Biochemist: The target is the CUB domain of human multiple epidermal growth factor-like domains protein 8.

Target sequence: CKGQRQVLREAPGFVTDGAGNYSVNGNCEWLIEAPSPQHRILLDFLFLDTECTYDYLFVYDGDSPRGPLLASLSGSTRPPPIEASSGKMLLHLFSDANYNLLGFNASFRFS

Starting minibinder: GRRRRRRRRLLRRLVALIRQFRKVLRELARRRRAAGADDEDDDDDIILYEHILEMMAREIRELLRELLRQ

A model of the two together, with the target as the first chain:
């Protein structure tokens, strides 16, 4: 991650930390933005696999952490689908420099 | 044997996690001191680090619980 927020507007689509843009000791953000606030966003993980407990993934409804926290995720257990109701969903990955690969891959769609 | 190796692995992990917790706690304190009034980006950063610390605290408790079972 480069420490800048990536904005994703094309659905169905994918979000992952494995696109070759990881950085050590980083906070990475992805904002999924539907065409309108009336859309719901469904996030469905293909995998979540943090081999180190220092990598944490947070999912928020809205475009900031001031909105509802939908999930706090770590480990290798795939979570159930996560739904945001505001037309925006923010993903924040906190990653440790020692283990910087293969944190997650998820699909998203608007409904 | 197997139990001793597992216990050492858990202890090393716990020590590393406590060190990282202290590092993140210092960063949060620094950001709270530097936060400007009405700066929403500063508030967002503070919330993010608070959530990170909550996760780390949970992990530390789980590791301690696991160690006590040994």
């Amino acid at each position: 991650c480069k420490g800048q927020r990536q904005v994703l507007r094309e659905a169905p689509g994918f979000v992952t930390d494995g696109a070759g843009n990881y950085s050590v000791n980083g906070n990475c953000e992805w904002l999924i933005e539907a065409p309108s606030p009336q859309h719901r966003i469904l996030l469905d993980f293909l995998f979540l696999d943090t081999e180190c407990t220092y990598d944490y993934l947070f999912v928020y409804d809205g475009d900031s952490p001031r909105g509802p926290l939908l999930a706090s995720l770590s480990g290798s257990t795939r979570p159930p689908p996560i739904e945001a109701s505001s037309g925006k969903m923010l993903l924040h990955l906190f990653s440790d420099a020692n283990y910087n690969l293969l944190g997650f891959n998820a699909s998203f769609r608007f409904s | 044997g197997r139990r001793r190796r597992r216990r050492r692995r858990l202890l090393r992990r716990l020590v590393a996690l406590i060190r990282q917790f202290r590092k993140v706690l210092r960063e949060l304190a620094r950001r709270r001191r530097a936060a400007g009034a009405d700066d929403e980006d500063d508030d967002d950063d503070i919330i993010l680090y608070e959530h990170i610390l909550e996760m780390m605290a949970r992990e530390i408790r789980e590791l301690l619980r696991e160690l006590l079972r040994q």

All structures and binding effects here are computed, not measured.

Does Arg13Trp/Glu40Lys/Met55Ser reduce the binder's affinity?

Structural biologist: Yes, the predicted drop is large. Trp13 in the binder's first helix still touches target Thr53. In its second helix, Lys40 loses the salt bridge to target Arg66, while Ser55 hydrogen-bonds to target Ser72 but gives up methionine's packing on Phe58. Charge repulsion and lost nonpolar contact could both contribute. The starting design remains the parent sequence.

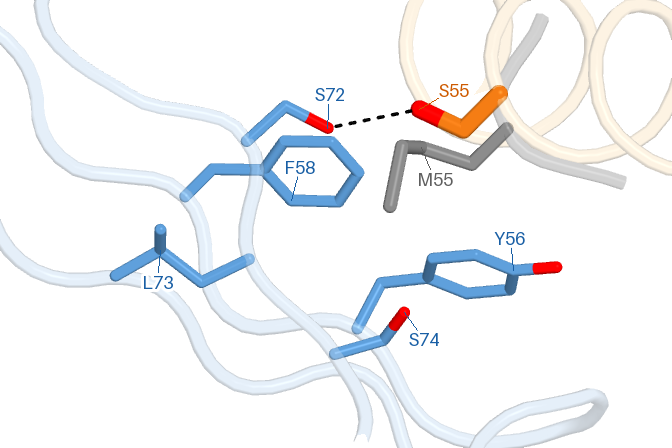
Met55Ser near target Tyr56, Phe58 and Ser72, with the old side chain gray, the new one orange and target residues blue. These views use one predicted model apiece and draw its polar contacts as dashes; the text goes by what most predictions agree on, which may be fewer bonds.

Biochemist: Should I expect Ala16Gly to boost binding?

Structural biologist: No, expect essentially no change. Removing this first-helix methyl group leaves little contact with target Tyr54, but binder Arg13 now reaches that ring. The methyl seems dispensable, and the parent sequence stays.

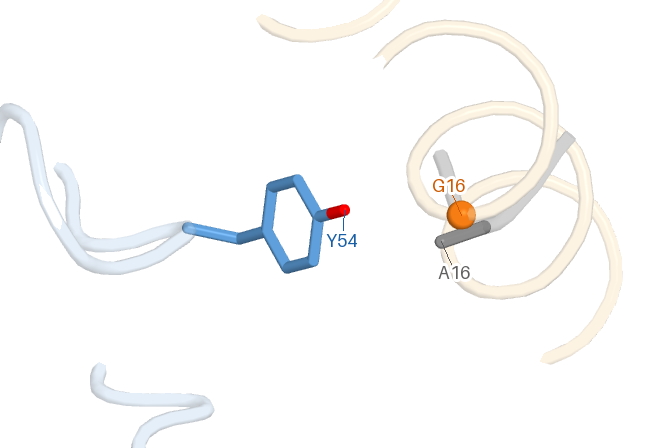
Ala16Gly beside target Tyr54.

Biochemist: Would Ala16Ile/Glu40Tyr/Ile52Ala help or hurt the interaction?

Structural biologist: Hurt, the predictions say. Ile16 still meets target Tyr54, but Tyr40 lets go of target Arg66. In the second helix, Ile52 lies against the target's strand residues Tyr56, Phe58 and Phe94, whereas alanine reaches only Phe94. Either loss might matter, and none of these changes is kept.

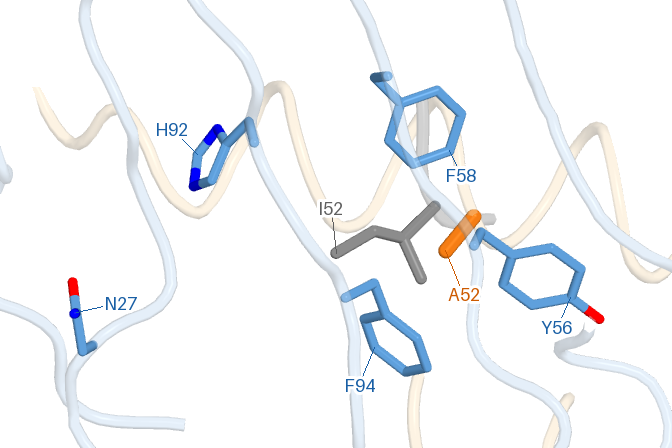
Ile52Ala near target Tyr56, Phe58 and Phe94.

Biochemist: Does Arg13Ala/Glu40Trp/Tyr49Phe weaken or strengthen the grip?

Structural biologist: It greatly weakens the modelled grip. Ala13 loses target Thr53, and uncharged Trp40 only grazes target Arg66. Second-helix Phe49 lacks the hydroxyl of tyrosine, and the hydrogen bond to target Asn27 disappears. With several contacts gone together, no single culprit emerges.

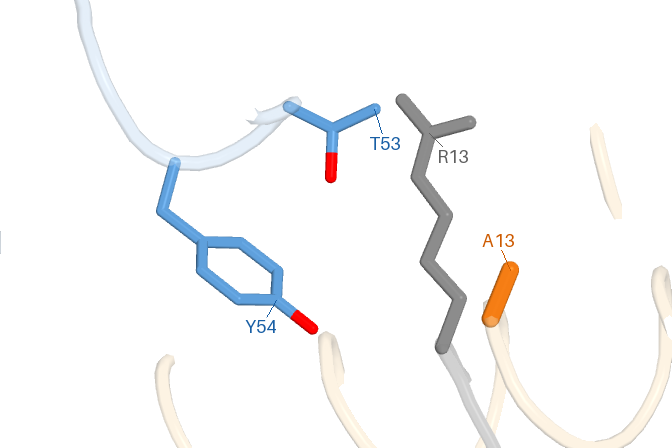
Arg13Ala near target Thr53 and Tyr54.

Biochemist: Rank Arg13Thr/Glu40Gln/His51Met against the parent sequence.

Structural biologist: The parent sequence is predicted to bind far more strongly, and the variant cannot be placed reliably. Binder His51, in the second helix, normally nestles against target Phe58, Tyr60 and Leu69 and hydrogen-bonds to Tyr60. Methionine probably cannot reproduce that bond, and Gln40 lacks the charge to pair with target Arg66.

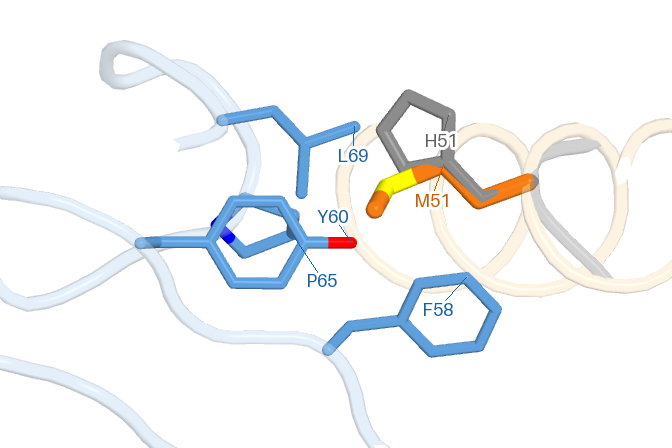
His51Met laid onto the parent sequence's pose, near target Phe58, Tyr60 and Leu69.

Biochemist: Does Leu48Val reduce affinity?

Structural biologist: No, it raises predicted affinity, and this variant becomes the parent sequence. Leucine at this second-helix position touches target Tyr60, Pro65 and His92; valine keeps only the latter two. My inference is that a compact hydrophobic group fits better between the target's Pro65 loop and His92 strand.

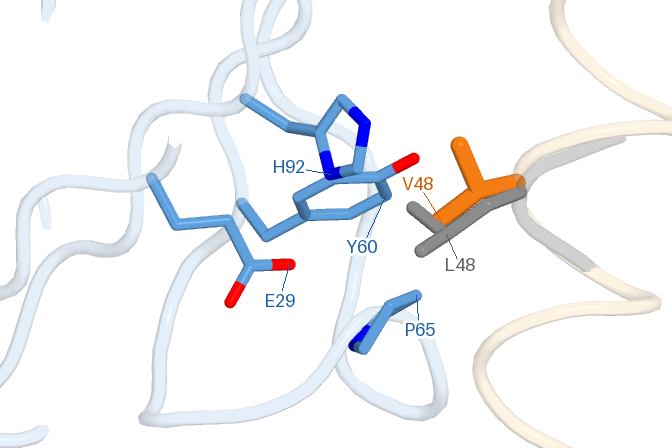
Leu48Val near target Tyr60, Pro65 and His92.

Biochemist: Is Leu17Met/Met55Asp/Glu59Thr likely to boost binding?

Structural biologist: No, expect a steep decline, with no trustworthy bound structure. In the parent sequence, first-helix Leu17 rests on target Tyr54, while second-helix Glu59 hydrogen-bonds to target Tyr56. Threonine may be too short for that bond, and Asp55 would bring a charge to the aromatic surface that methionine covers.

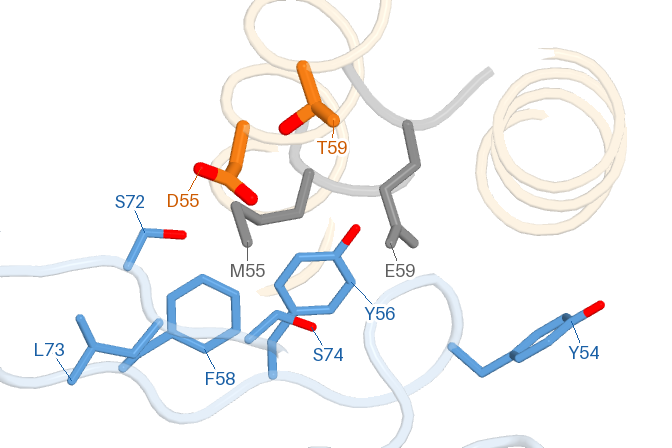
Met55Asp and Glu59Thr near target Tyr56, Phe58 and Ser72.

Biochemist: Would Glu40Val/Asp44Asn/Met55Leu help or hurt?

Structural biologist: Hurt badly, by prediction, and again the binding geometry is uncertain. Two second-helix acids near target Arg66 vanish, including Asp44, which forms a salt bridge with it. Leu55 stays hydrophobic, though its branched shape may suit target Tyr56 and Phe58 less well. This round cannot separate those effects.

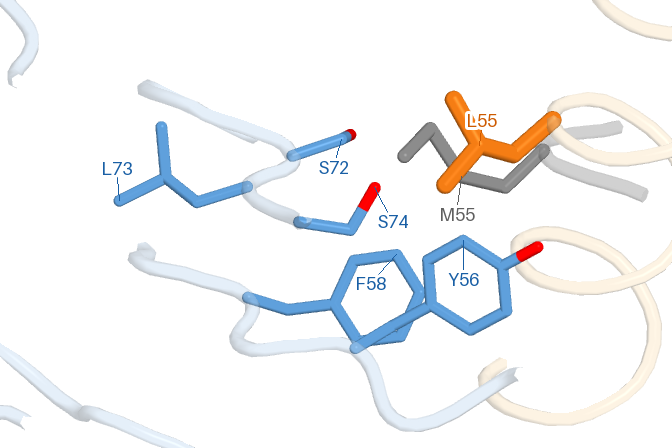
Met55Leu near target Tyr56, Phe58 and Ser72.

Biochemist: Does Leu17Thr loosen or tighten the binder's hold?

Structural biologist: Neither, the computed hold is about the same. Leucine's packing on target Tyr54 gives way to a hydrogen bond with Thr53 in the same loop, and binder Gln20 also meets Thr53. The trade appears even, so the parent sequence stays.

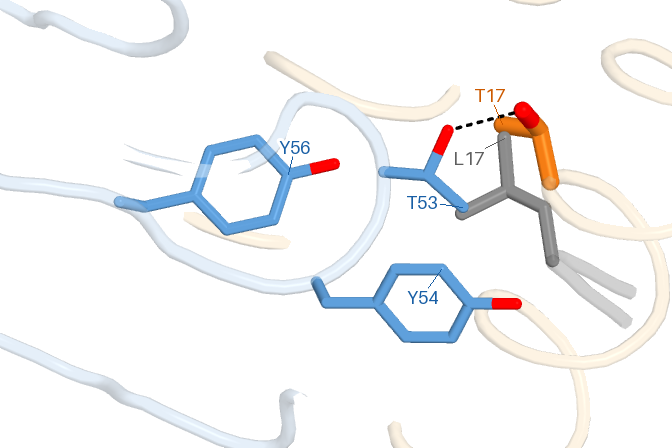
Leu17Thr near target Thr53, Tyr54 and Tyr56.

Biochemist: Which binds more strongly, Asp41Arg or the parent sequence?

Structural biologist: They look equivalent in the predictions. Neither side chain at this second-helix position makes a lasting target contact, which may be why reversing the charge is tolerated. The change is not adopted.

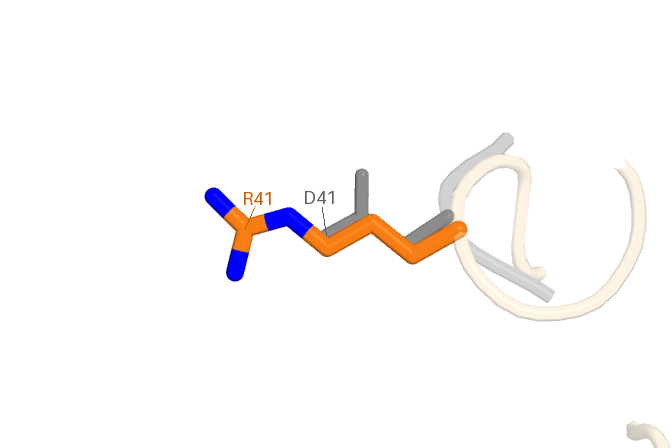
Asp41Arg, with no target residue close enough to draw.

Biochemist: Does Ile52Tyr lower affinity?

Structural biologist: Yes, predicted affinity falls sharply. Tyrosine retains isoleucine's contacts with target Tyr56, Phe58 and Phe94, and even hydrogen-bonds to the backbone of target Tyr54. The contacts alone don't explain the fall; perhaps the bulky ring sits awkwardly among those aromatics.

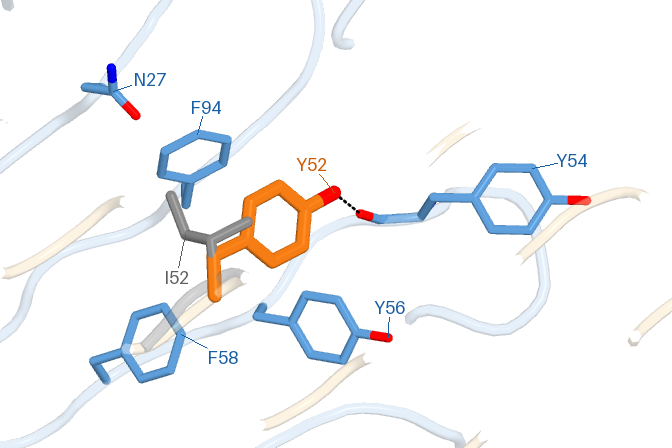
Ile52Tyr near target Tyr54, Tyr56, Phe58 and Phe94.

Biochemist: Should I expect a boost from Ala34Gly/His51Asn/Ile52Ala?

Structural biologist: No, expect a decline. First-helix position 34 has no steady contact either way. Asn51 preserves the hydrogen bond to target Tyr60 but loses histidine's packing on Tyr60 and Leu69, while Ala52 still touches all three of its aromatic partners. Smaller side chains may cover this surface less fully, and glycine may destabilize the helix.

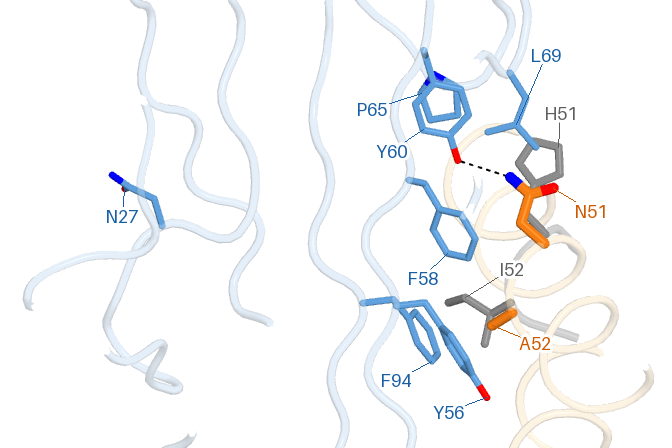
His51Asn and Ile52Ala near target Tyr56, Phe58, Tyr60 and Phe94.

Biochemist: Would Val48Ser help or hurt?

Structural biologist: It is predicted to hurt severely, leaving no dependable bound arrangement. Serine replaces valine's methyl groups, which meet target Pro65 and His92, with a small polar side chain. Since this change comes alone, it suggests the site needs nonpolar bulk as well as compactness.

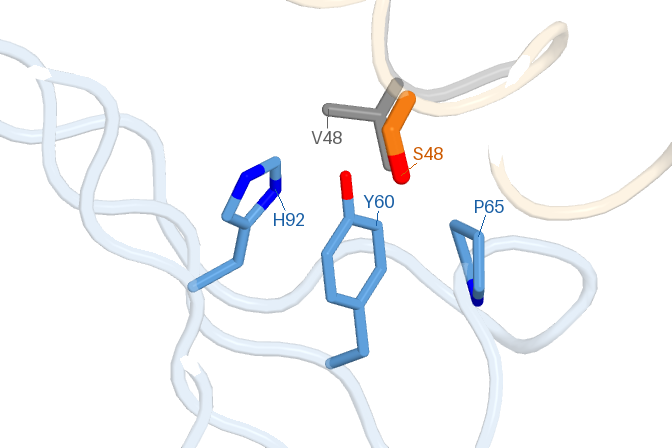
Val48Ser near target Tyr60, Pro65 and His92.

Biochemist: Does Leu17Thr/Asp41Arg/Asp43Leu weaken or strengthen the grip?

Structural biologist: It strengthens the predicted grip, and all three changes enter the parent sequence. Thr17 hydrogen-bonds to target Thr53, Arg41 brushes target Gly3, and second-helix Leu43 makes no steady contact. Binder Gln20, Val48 and Tyr49 gain packing on target Thr53, Phe58 and Phe94, respectively.

The first two changes are neutral individually, so the gain may come from Leu43 or from the combination. Leucine might steady the helix in an acidic stretch, but it is never tried alone.

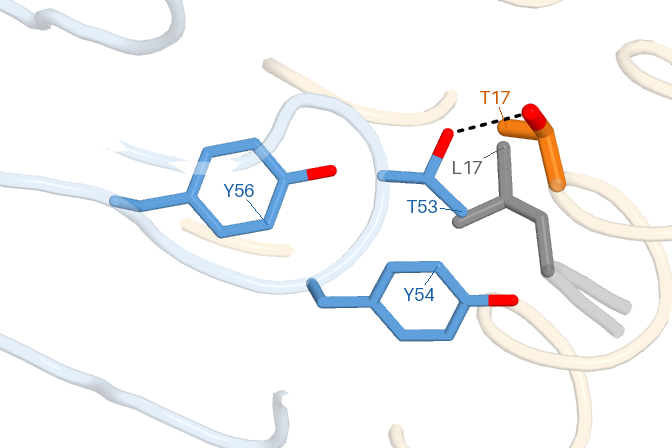
Leu17Thr near target Thr53, Tyr54 and Tyr56.

Biochemist: How does Arg13Leu/Asp45Met/Ile52Ala rank against the parent sequence?

Structural biologist: They are computed to be about level, so the parent sequence stands. Leu13 only skims target Thr53. Ala52 loses target Tyr56, while second-helix Met45 reaches target Asn27 and His92, which aspartate does not. That new packing may offset the loss, or position 52 may simply tolerate a small residue.

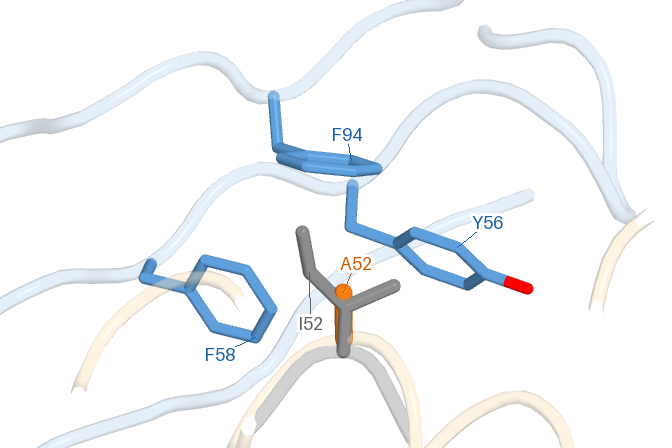
Ile52Ala near target Tyr56, Phe58 and Phe94.

Biochemist: Does Asp44Asn/Ile47Leu/Val48Glu reduce affinity?

Structural biologist: Yes, drastically in the predictions, which settle on no convincing complex. Asn44 cannot form the salt bridge to target Arg66, and second-helix Leu47 reshapes a side chain lying against target Pro65 and Arg66. Glu48 would put a charge where valine meets target Phe58, Pro65 and His92, plausibly a poor match.

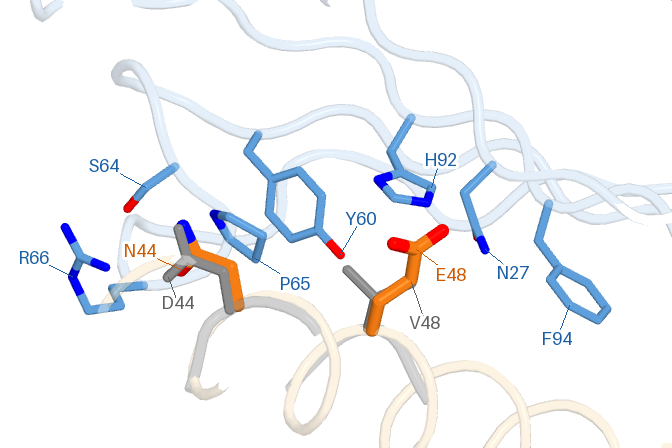
Val48Glu and Asp44Asn laid onto the parent sequence's pose, near target Pro65, Arg66 and His92.

Biochemist: Can I expect Gln20Tyr/Glu40Val/Leu43Ala to boost binding?

Structural biologist: No, expect a large decline. First-helix Tyr20 packs against target Tyr54, Phe94 and Asp96 but forfeits glutamine's hydrogen bond to Asp96. Val40 loses the salt bridge to target Arg66, and Ala43, like leucine, has no steady contact. The added aromatic packing apparently cannot make up for what is lost.

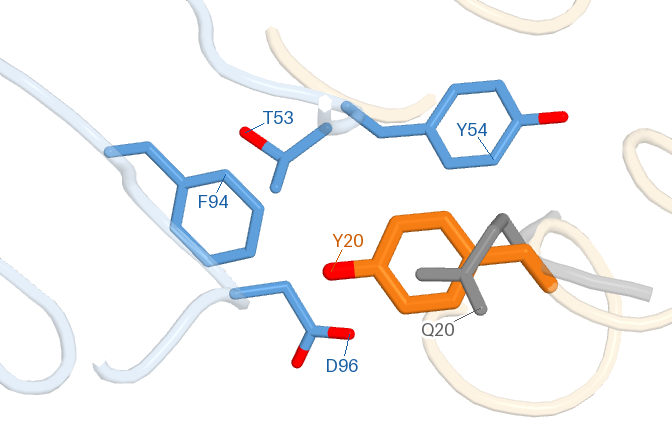
Gln20Tyr near target Thr53, Tyr54, Phe94 and Asp96.

Biochemist: Would Ala16Met/Gln20Met/Glu40Ile help or hurt?

Structural biologist: Hurt, according to the modelling. Both methionines lie against target Tyr54, and Ile40 touches target Arg66, but the hydrogen bond to target Asp96 and Glu40's salt bridge are gone. These charged loop residues seem to prefer polar partners to hydrophobic ones.

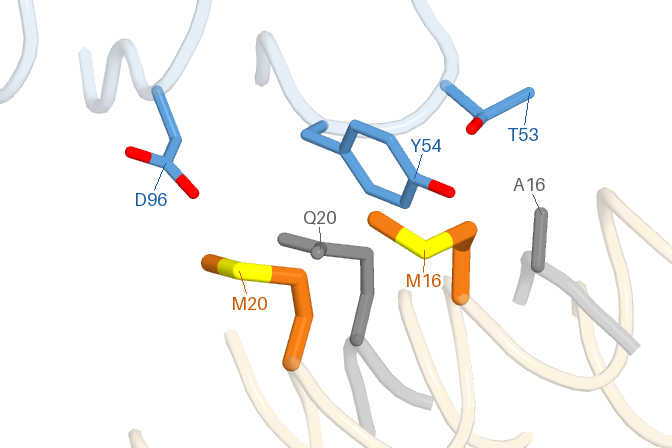
Gln20Met and Ala16Met near target Thr53, Tyr54 and Asp96.

Biochemist: Does Ala16Pro/Arg41Tyr/Glu59Leu weaken or strengthen the grip?

Structural biologist: It weakens the predicted grip. Leu59 gives up glutamate's hydrogen bond and packing with target Tyr56, and Tyr41 finds no lasting partner. Pro16, like alanine, hardly reaches target Thr53 and Tyr54, but proline could also distort the first helix.

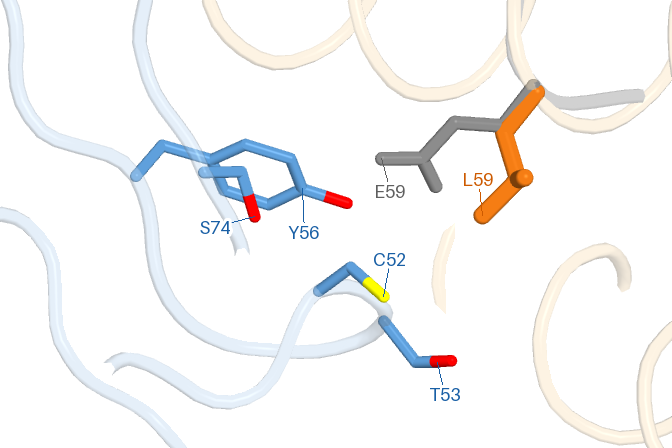
Glu59Leu near target Cys52, Thr53 and Tyr56.

Biochemist: Which design comes out best, and what does this target want?

Structural biologist: The best carries Leu17Thr/Asp41Arg/Asp43Leu/Leu48Val. It is predicted to bind far better than the starting design, with a confidently modelled interface.

Its sequence: GRRRRRRRRLLRRLVATIRQFRKVLRELARRRRAAGADDERDLDDIIVYEHILEMMAREIRELLRELLRQ

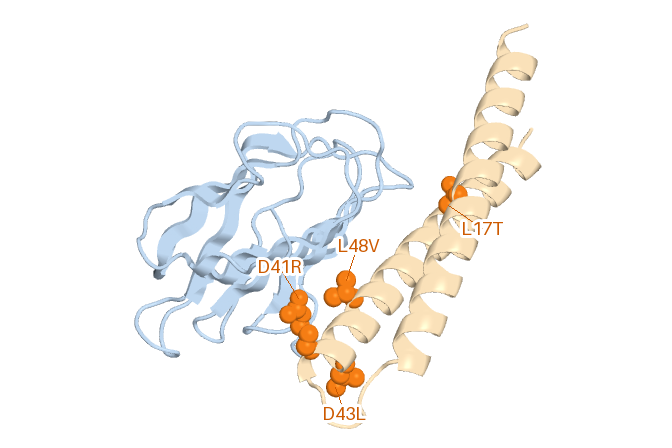
The final complex, with the target pale blue, the binder pale orange and side chains that differ from the start as orange spheres.

Structural biologist: The predictions favor a hydrophobic face on the binder's second helix, laid across target Tyr56, Phe58, Tyr60 and Phe94. Single changes give the clearest guidance: position 48 prefers compact, nonpolar valine, and position 52 prefers isoleucine to tyrosine. Ile47, Tyr49, Met55 and Met56 extend that face, while His51 supplies both packing and a hydrogen bond to target Tyr60.

Around it, the predictions favor polar partners: binder Glu40 and Asp44 for target Arg66, Glu59 for target Tyr56, Thr17 for target Thr53, and Gln20 and Lys23 for target Asp96. Evidence for keeping the acids and Gln20 comes from combined changes, so it is less certain.

They argue against serine or charge at binder position 48, a bulky ring at 52 and, more tentatively, polar residues at 55 or removal of the acids facing target Arg66.